A phenylalanine sits on a short loop between two helices of our target, a PIN domain-containing protein from Methanosarcina. Around it lies a hydrophobic patch with a polar rim, the site chosen for an 86-residue minibinder.

The target sequence: MIIFDASSIIYLLREAYFPRAFEISKKQGYDLAITEHVYKELETNPETFNLLNSCKDFIVIHNVDKKCISRISKRYPWLHEGEISVLCACIDKEQSGENYKCIINEIAGQLSSGFGIKANGTIDLLLGGKE

The starting binder: SRRRTMRFIRRLLSIARFLLFLLGDDPQSEEHQEELEEIREELEKNPEEGRKMFMDFMERKFGKNEDAAEYIEELKEESKEELEEL

Folding the sequences together gives this model.
């Protein structure tokens, strides 16, 4: 499973014009996922939501533990809920021992090692460290 | 325009980086970063030669994967057309 935050999935769709990424990933045996919180975030912008709907057959919406959201938001109140939800989804995958990859913005990604999860920064991974 | 050219370059490199990440290779390895930087420099200096370098890279790294190979053939034609419009 590959788990995305809002900015990383928007980049692939709008800036890279690479919707074929999702079809190729699915055929390689990866489910592409966003959290329910990221989905709601994208739903508030019609242009962004239309792009998401164009590839919805390749995207899974991952449910996230509300206790994890509450715990992390109390400790890191400056993080956006969408970012916290992605961290929580990755924590869930680590605890279950399931194979996963994660793409998330660099600020939230810097916290990943403290949670025992593996995350890739959007800029580092997709832009080679330059925006 | 220069802005459109830089956007074209970023698009191609992001595609390559995502496919490296997806298909089991580390896009952040020193070897891959050096190859992609050489391609970026040539794309800025001589876009058609840079595009040829990029497509050679894509075929070498991903050409054995059937799904990626199909996309690479499409990208070869699309990138040529896009570059001609710049």
């Amino acid at each position: 499973m590959i788990i995305f935050d809002a900015s990383s999935i928007i980049y692939l769709l709008r800036e890279a014009y690479f919707p074929r990424a999702f079809e190729i990933s699915k055929k390689q045996g990866y489910d592409l996922a966003i959290t329910e919180h990221v989905y709601k975030e994208l739903e508030t912008n019609p242009e962004t939501f239309n792009l998401l709907n164009s590839c919805k057959d390749f995207i899974v919406i991952h449910n996230v533990d509300k206790k994890c959201i509450s715990r992390i938001s109390k400790r890191y109140p400056w993080l956006h809920e969408g970012e916290i939800s992605v961290l929580c989804a990755c924590i869930d995958k680590e605890q279950s021992g399931e194979n996963y990859k994660c793409i998330i913005n660099e600020i939230a990604g810097q916290l990943s090692s403290g949670f025992g999860i593996k995350a890739n920064g959007t800029i580092d991974l997709l832009l080679g460290g330059k925006e | 325009s220069r802005r459109r050219t830089m956007r074209f370059i970023r698009r191609l490199l992001s595609i390559a980086r995502f496919l490296l990440f997806l298909l089991g290779d580390d896009p952040q390895s020193e070897e891959h970063q050096e190859e992609l930087e050489e391609i970026r420099e040539e794309l800025e200096k001589n876009p058609e030669e840079g595009r040829k370098m990029f497509m050679d890279f894509m075929e070498r790294k991903f050409g054995k994967n059937e799904d990626a190979a199909e996309y690479i053939e499409e990208l070869k034609e699309e990138s040529k057309e896009e570059l001609e419009e710049l």

All structures and binding outcomes here were computed, not measured. Each mutant was made from, and compared with, the best design so far, called the parent.

Changing binder lysine 80 to alanine gave a predicted binder equivalent to the parent. Neither side chain at this helix 4 position made lasting contact with the target, so there was probably little to lose. The parent stayed.

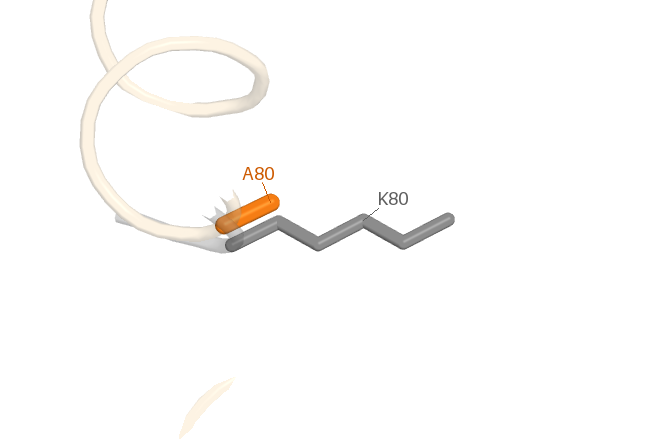
Lysine 80 to alanine, with the old side chain gray and the new one orange; target residues, blue in close-ups, are too distant to appear. Here and below, any dashes link polar atoms that lie close in one sampled model; the text goes by what most predictions agree on, which may be fewer bonds.

With binder arginine 11 changed to leucine, predicted binding was weaker. From helix 1, arginine had rested against target Ala16 and Tyr17 and hydrogen-bonded to the Ala16 backbone. Leucine, whose side chain cannot donate a hydrogen bond, kept only the Ala16 packing, and binder Phe18 also lost some hydrophobic contacts.

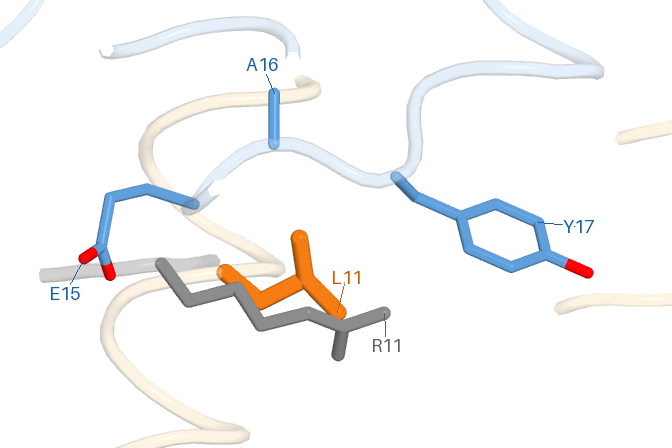
Arginine 11 to leucine, beside target Glu15, Ala16 and Tyr17.

The arginine 11 to histidine mutant probably bound less strongly, going by the prediction. Histidine hydrogen-bonded to the backbone of target Glu15 but gave up Ala16 and Tyr17. Polarity alone apparently could not replace arginine's reach, and arginine stayed.

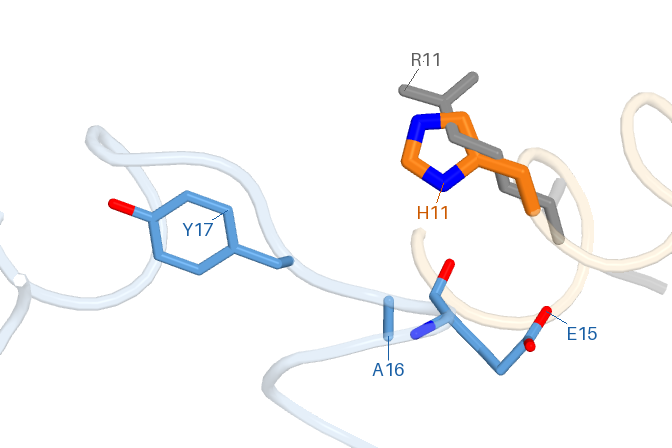
Arginine 11 to histidine, beside target Glu15, Ala16 and Tyr17.

At a glance, binder glutamate 74 to leucine seemed neutral for modelled binding. This helix 4 position traded a salt bridge with target Arg20 for a glancing touch, suggesting that the charge pair was dispensable. The change was not kept.

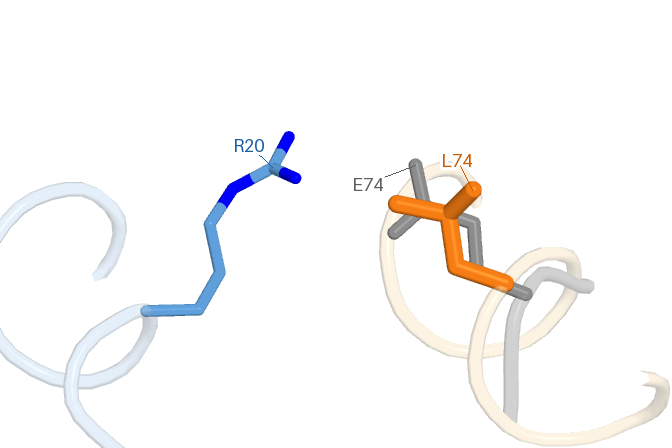
Glutamate 74 to leucine, near target Arg20.

The takeaway for binder phenylalanine 18 to tyrosine plus phenylalanine 21 to aspartate was that predicted binding improved. On helix 1, Tyr18 kept most of the old ring's packing, against target Phe4, Leu12, Phe18, Ala21 and Leu126, and added a hydrogen bond to Ser25. Binder Asp21 gave up target Ile2 and Ile103, stayed against Leu125 and formed a salt bridge with Lys101. Either new polar pairing could have helped, and both changes went into the new parent.

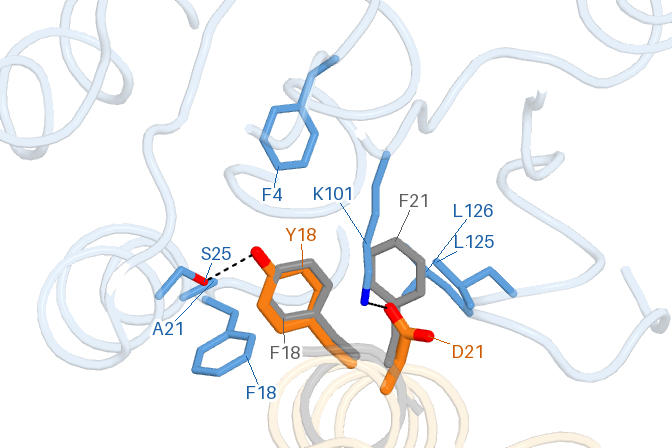
Phenylalanine 18 to tyrosine and phenylalanine 21 to aspartate, with target residues including Phe18, Ser25, Lys101 and Leu125.

In summary, binder leucine 19 to glycine was a large predicted setback. Leucine had reached from helix 1 to target Phe18 and Ile24, and glycine held neither. Binder Tyr71 lost target Phe18 too. The likely cost was uncovered hydrophobic surface, perhaps compounded by glycine's tendency to loosen helices.

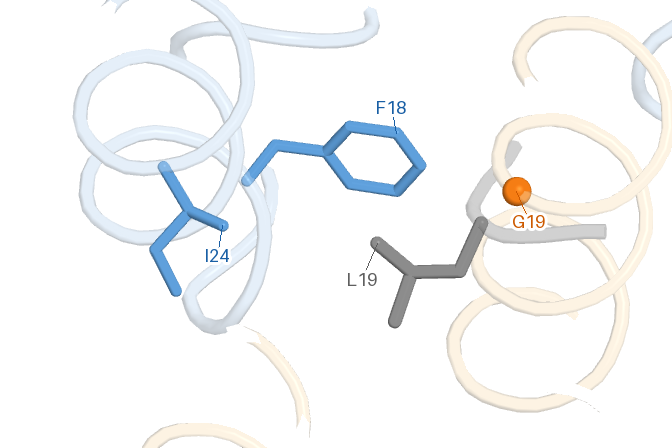
Leucine 19 to glycine, opposite target Phe18 and Ile24.

Relative to the parent, changing binder glutamine 28 to alanine made a poorer predicted binder. This loop glutamine had leaned on target Asp124, which alanine seemed too short to reach.

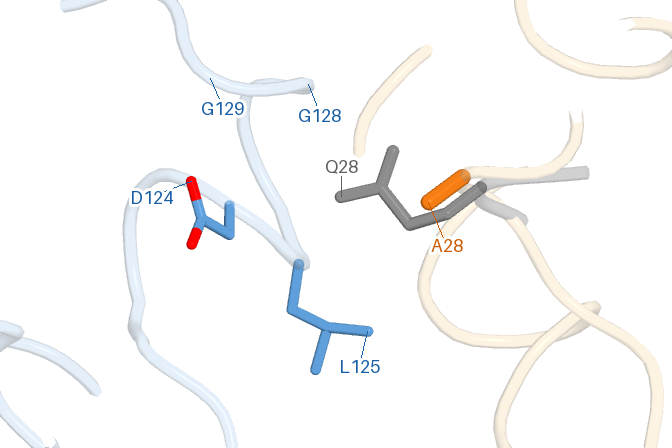
Glutamine 28 to alanine, near target Asp124, Leu125, Gly128 and Gly129.

With binder arginine 10 to aspartate and tyrosine 18 to isoleucine in place, computed binding was far weaker. On helix 1, Asp10 lost arginine's contact with target Leu127. Binder Ile18 retained only target Leu12 and Phe18, without the Ser25 hydrogen bond. A small branched side chain probably filled the ring's space poorly, though either change could have been responsible.

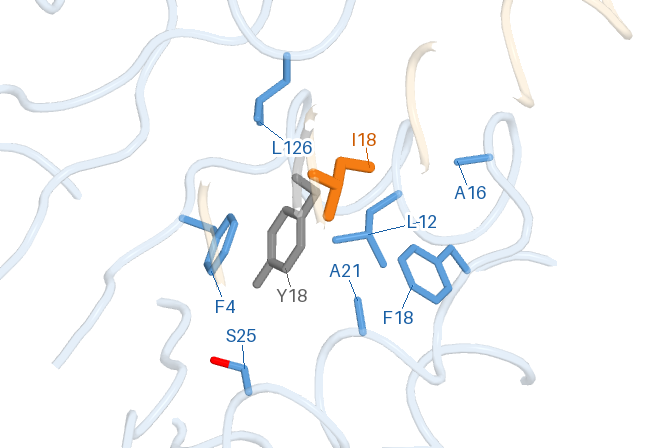
Tyrosine 18 to isoleucine, among target residues including Phe4, Leu12, Phe18, Ser25 and Leu126.

The binder's aspartate 21 to tyrosine mutant was predicted to bind about as strongly as the parent. Tyrosine replaced the salt bridge to target Lys101 with packing against Lys101, Ile103 and Asn120, kept Leu125, and hydrogen-bonded to Asn120. These looked like comparable ways to use the same surface. Aspartate stayed.

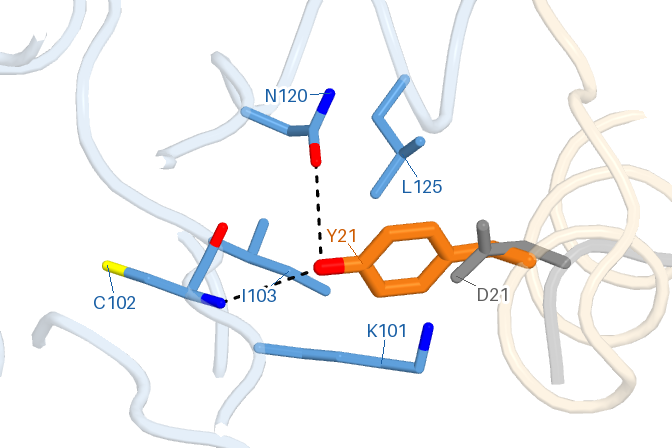
Aspartate 21 to tyrosine, with target residues including Lys101, Ile103, Asn120 and Leu125.

On a quick look, binder glutamate 37 to glutamine seemed to leave predicted binding unchanged. Its salt bridge from helix 2 to target Lys130 became a hydrogen bond, apparently an adequate substitute. The parent kept glutamate.

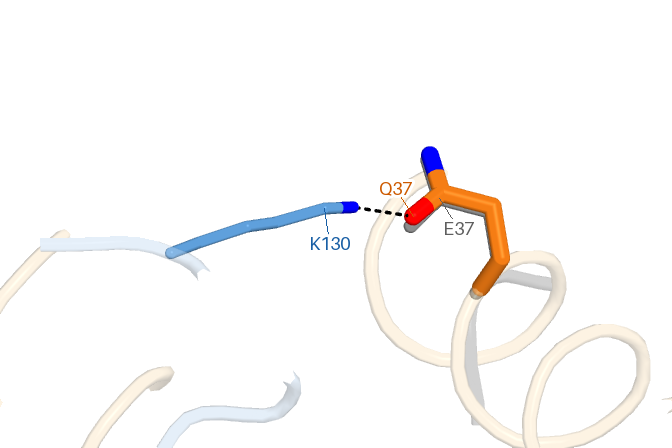
Glutamate 37 to glutamine, beside target Lys130.

For binder arginine 10 to tyrosine with isoleucine 15 to methionine, the upshot was that modelled binding deteriorated. Tyr10 only grazed target Leu127, where arginine had packed. Met15, also on helix 1, kept target Phe18 and added Ala21, but binder Tyr18 lost target Leu12 and Phe18. Methionine may have crowded that ring, although the changes were not tested separately.

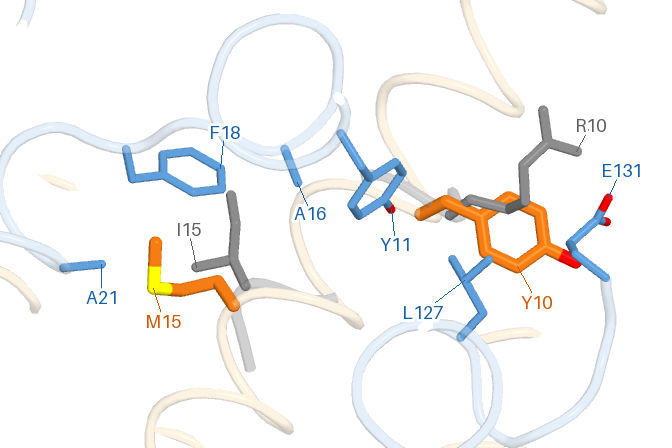
Arginine 10 to tyrosine and isoleucine 15 to methionine, with target residues including Tyr11, Phe18, Ala21 and Leu127.

Binder aspartate 67 to asparagine was, in short, a predicted improvement. This loop residue still lay against target Lys27 and hydrogen-bonded to target Gln28, and now it bonded to the Lys27 backbone as well. An amide can donate a hydrogen bond to a backbone carbonyl where a carboxylate cannot, which may explain the gain. Binder Tyr18 also picked up target Ile103. This mutant became the parent.

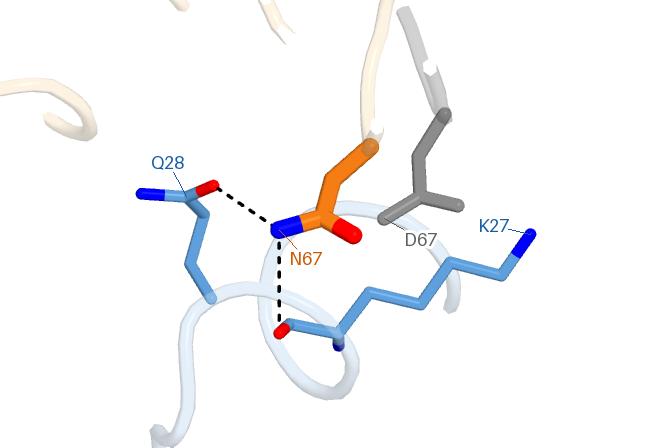
Aspartate 67 to asparagine, beside target Lys27 and Gln28.

Against that parent, binder serine 14 to lysine made a far poorer predicted binder. Serine, on helix 1, had hydrogen-bonded to target Tyr11 and the Leu126 backbone. Lysine kept the backbone bond and reached target Phe18, but lost the bond to Tyr11. Binder Arg11, Tyr18 and Leu19 each lost a contact despite gains nearby, as though the longer chain had unsettled the helix's fit.

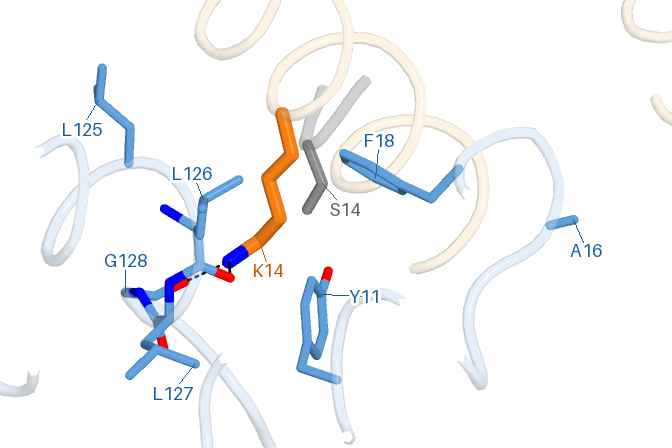
Serine 14 to lysine, among target residues including Tyr11, Phe18 and Leu126.

With binder leucine 22 and glutamine 28 both changed to glutamate, predicted binding was far weaker. Leu22 had nestled from helix 1 against target Ile24, Ser25, Gln28 and Tyr30, while binder Gln28 had bonded to the backbone of target Asp124. The mutant could not be placed reliably, leaving no new contacts to interpret. Burying a charge and putting an acid beside Asp124 were both plausible costs.

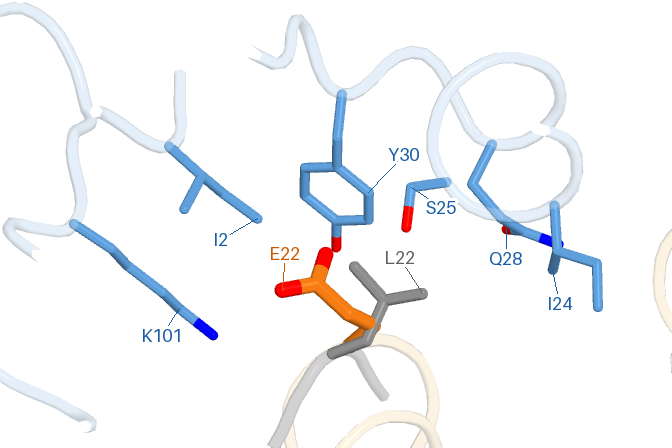
Leucine 22 to glutamate, with target residues including Ile24, Ser25, Gln28 and Tyr30.

The mutant combining binder arginine 17 to histidine and glutamate 37 to methionine was expected to bind much less strongly. Arginine had stretched from helix 1 along target Leu125 through Gly128, whereas histidine met only Asn120 and Leu126. Methionine lost the salt bridge to target Lys130. Glutamine's earlier tolerance at binder position 37 cast some suspicion on histidine, but methionine could not offer glutamine's hydrogen bond either.

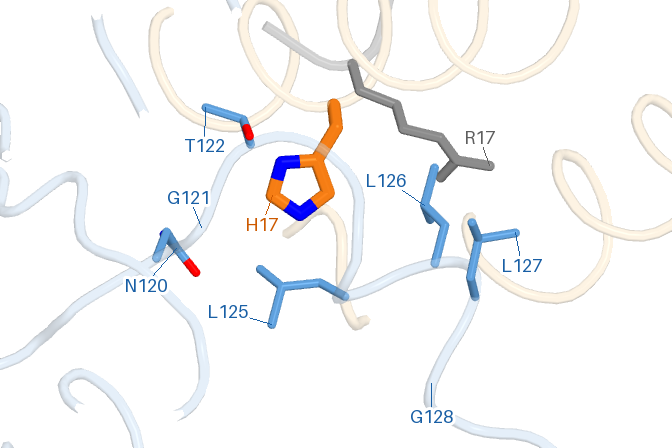
Arginine 17 to histidine, with target residues including Asn120 and Leu125 through Gly128.

A quick read of binder leucine 19 to methionine suggested no real shift in computed binding. Methionine covered target Phe18 and Ile24 as leucine had, consistent with a need for hydrophobic reach. Leucine stayed.

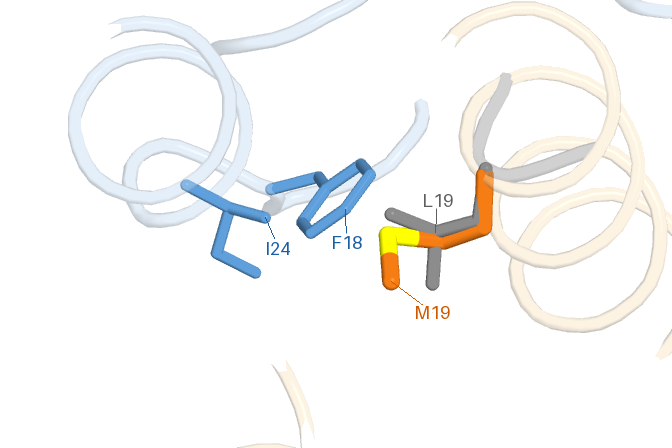
Leucine 19 to methionine, opposite target Phe18 and Ile24.

The takeaway for binder glutamate 74 to proline was that predicted binding deteriorated sharply. The salt bridge to target Arg20 disappeared, but leucine had lost that without penalty. More likely, proline distorted helix 4, and indeed binder Tyr71 and Leu19 both slipped off target Phe18.

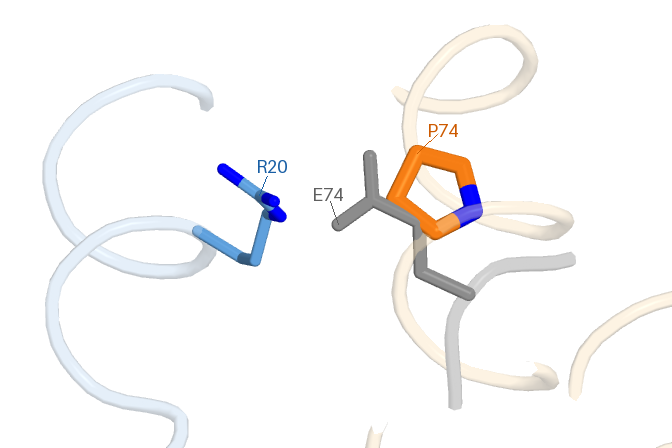
Glutamate 74 to proline, near target Arg20.

Binder leucine 19 to valine with leucine 22 to isoleucine amounted to a large predicted setback. Val19 lost target Phe18 and scarcely reached Ile24, and binder Tyr71 lost target Phe18 as well. Binder Ile22 kept leucine's partners and added target Ile2. The contacts pointed toward the shorter valine, though neither change was isolated, and both residues suit helices less well than leucine.

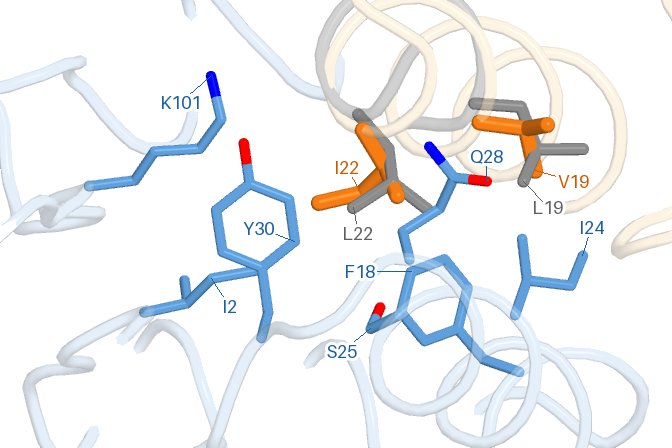
Leucine 19 to valine and leucine 22 to isoleucine, with target residues including Ile2, Phe18, Ile24 and Tyr30.

The best design carried phenylalanine 18 to tyrosine, phenylalanine 21 to aspartate and aspartate 67 to asparagine. It was predicted to bind far better than the start, with a confidently modelled interface.

Its sequence: SRRRTMRFIRRLLSIARYLLDLLGDDPQSEEHQEELEEIREELEKNPEEGRKMFMDFMERKFGKNENAAEYIEELKEESKEELEEL

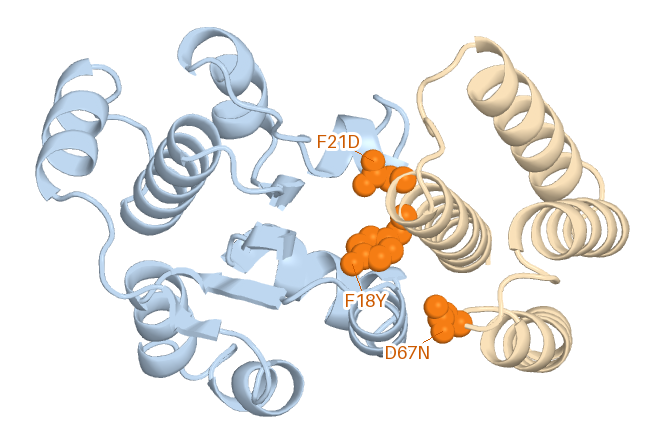
The final complex, with the target pale blue, the binder pale orange and the side chains changed from the start as orange spheres.

The predictions favored a binder whose first helix covered the hydrophobic patch around target Phe18 while pairing with nearby polar groups. On the binder, that meant tyrosine at 18, leucine or methionine at 19, a small hydrogen-bonding serine at 14 and a long arginine at 11. Keeping Arg10, Ile15, Arg17 and Leu22 also looked prudent, though that evidence came from paired changes. In the binder's loops, the predictions favored amides able to reach the target backbone, with glutamine at 28 and asparagine at 67.

Salt bridges were more negotiable, since binder position 21 accepted tyrosine, 37 glutamine and 74 leucine. The things to avoid, by these predictions, were short side chains at 19, a bulky charged one at 14, proline in helix 4 and, less certainly, losing the ring at 18 or placing acids at 22 and 28.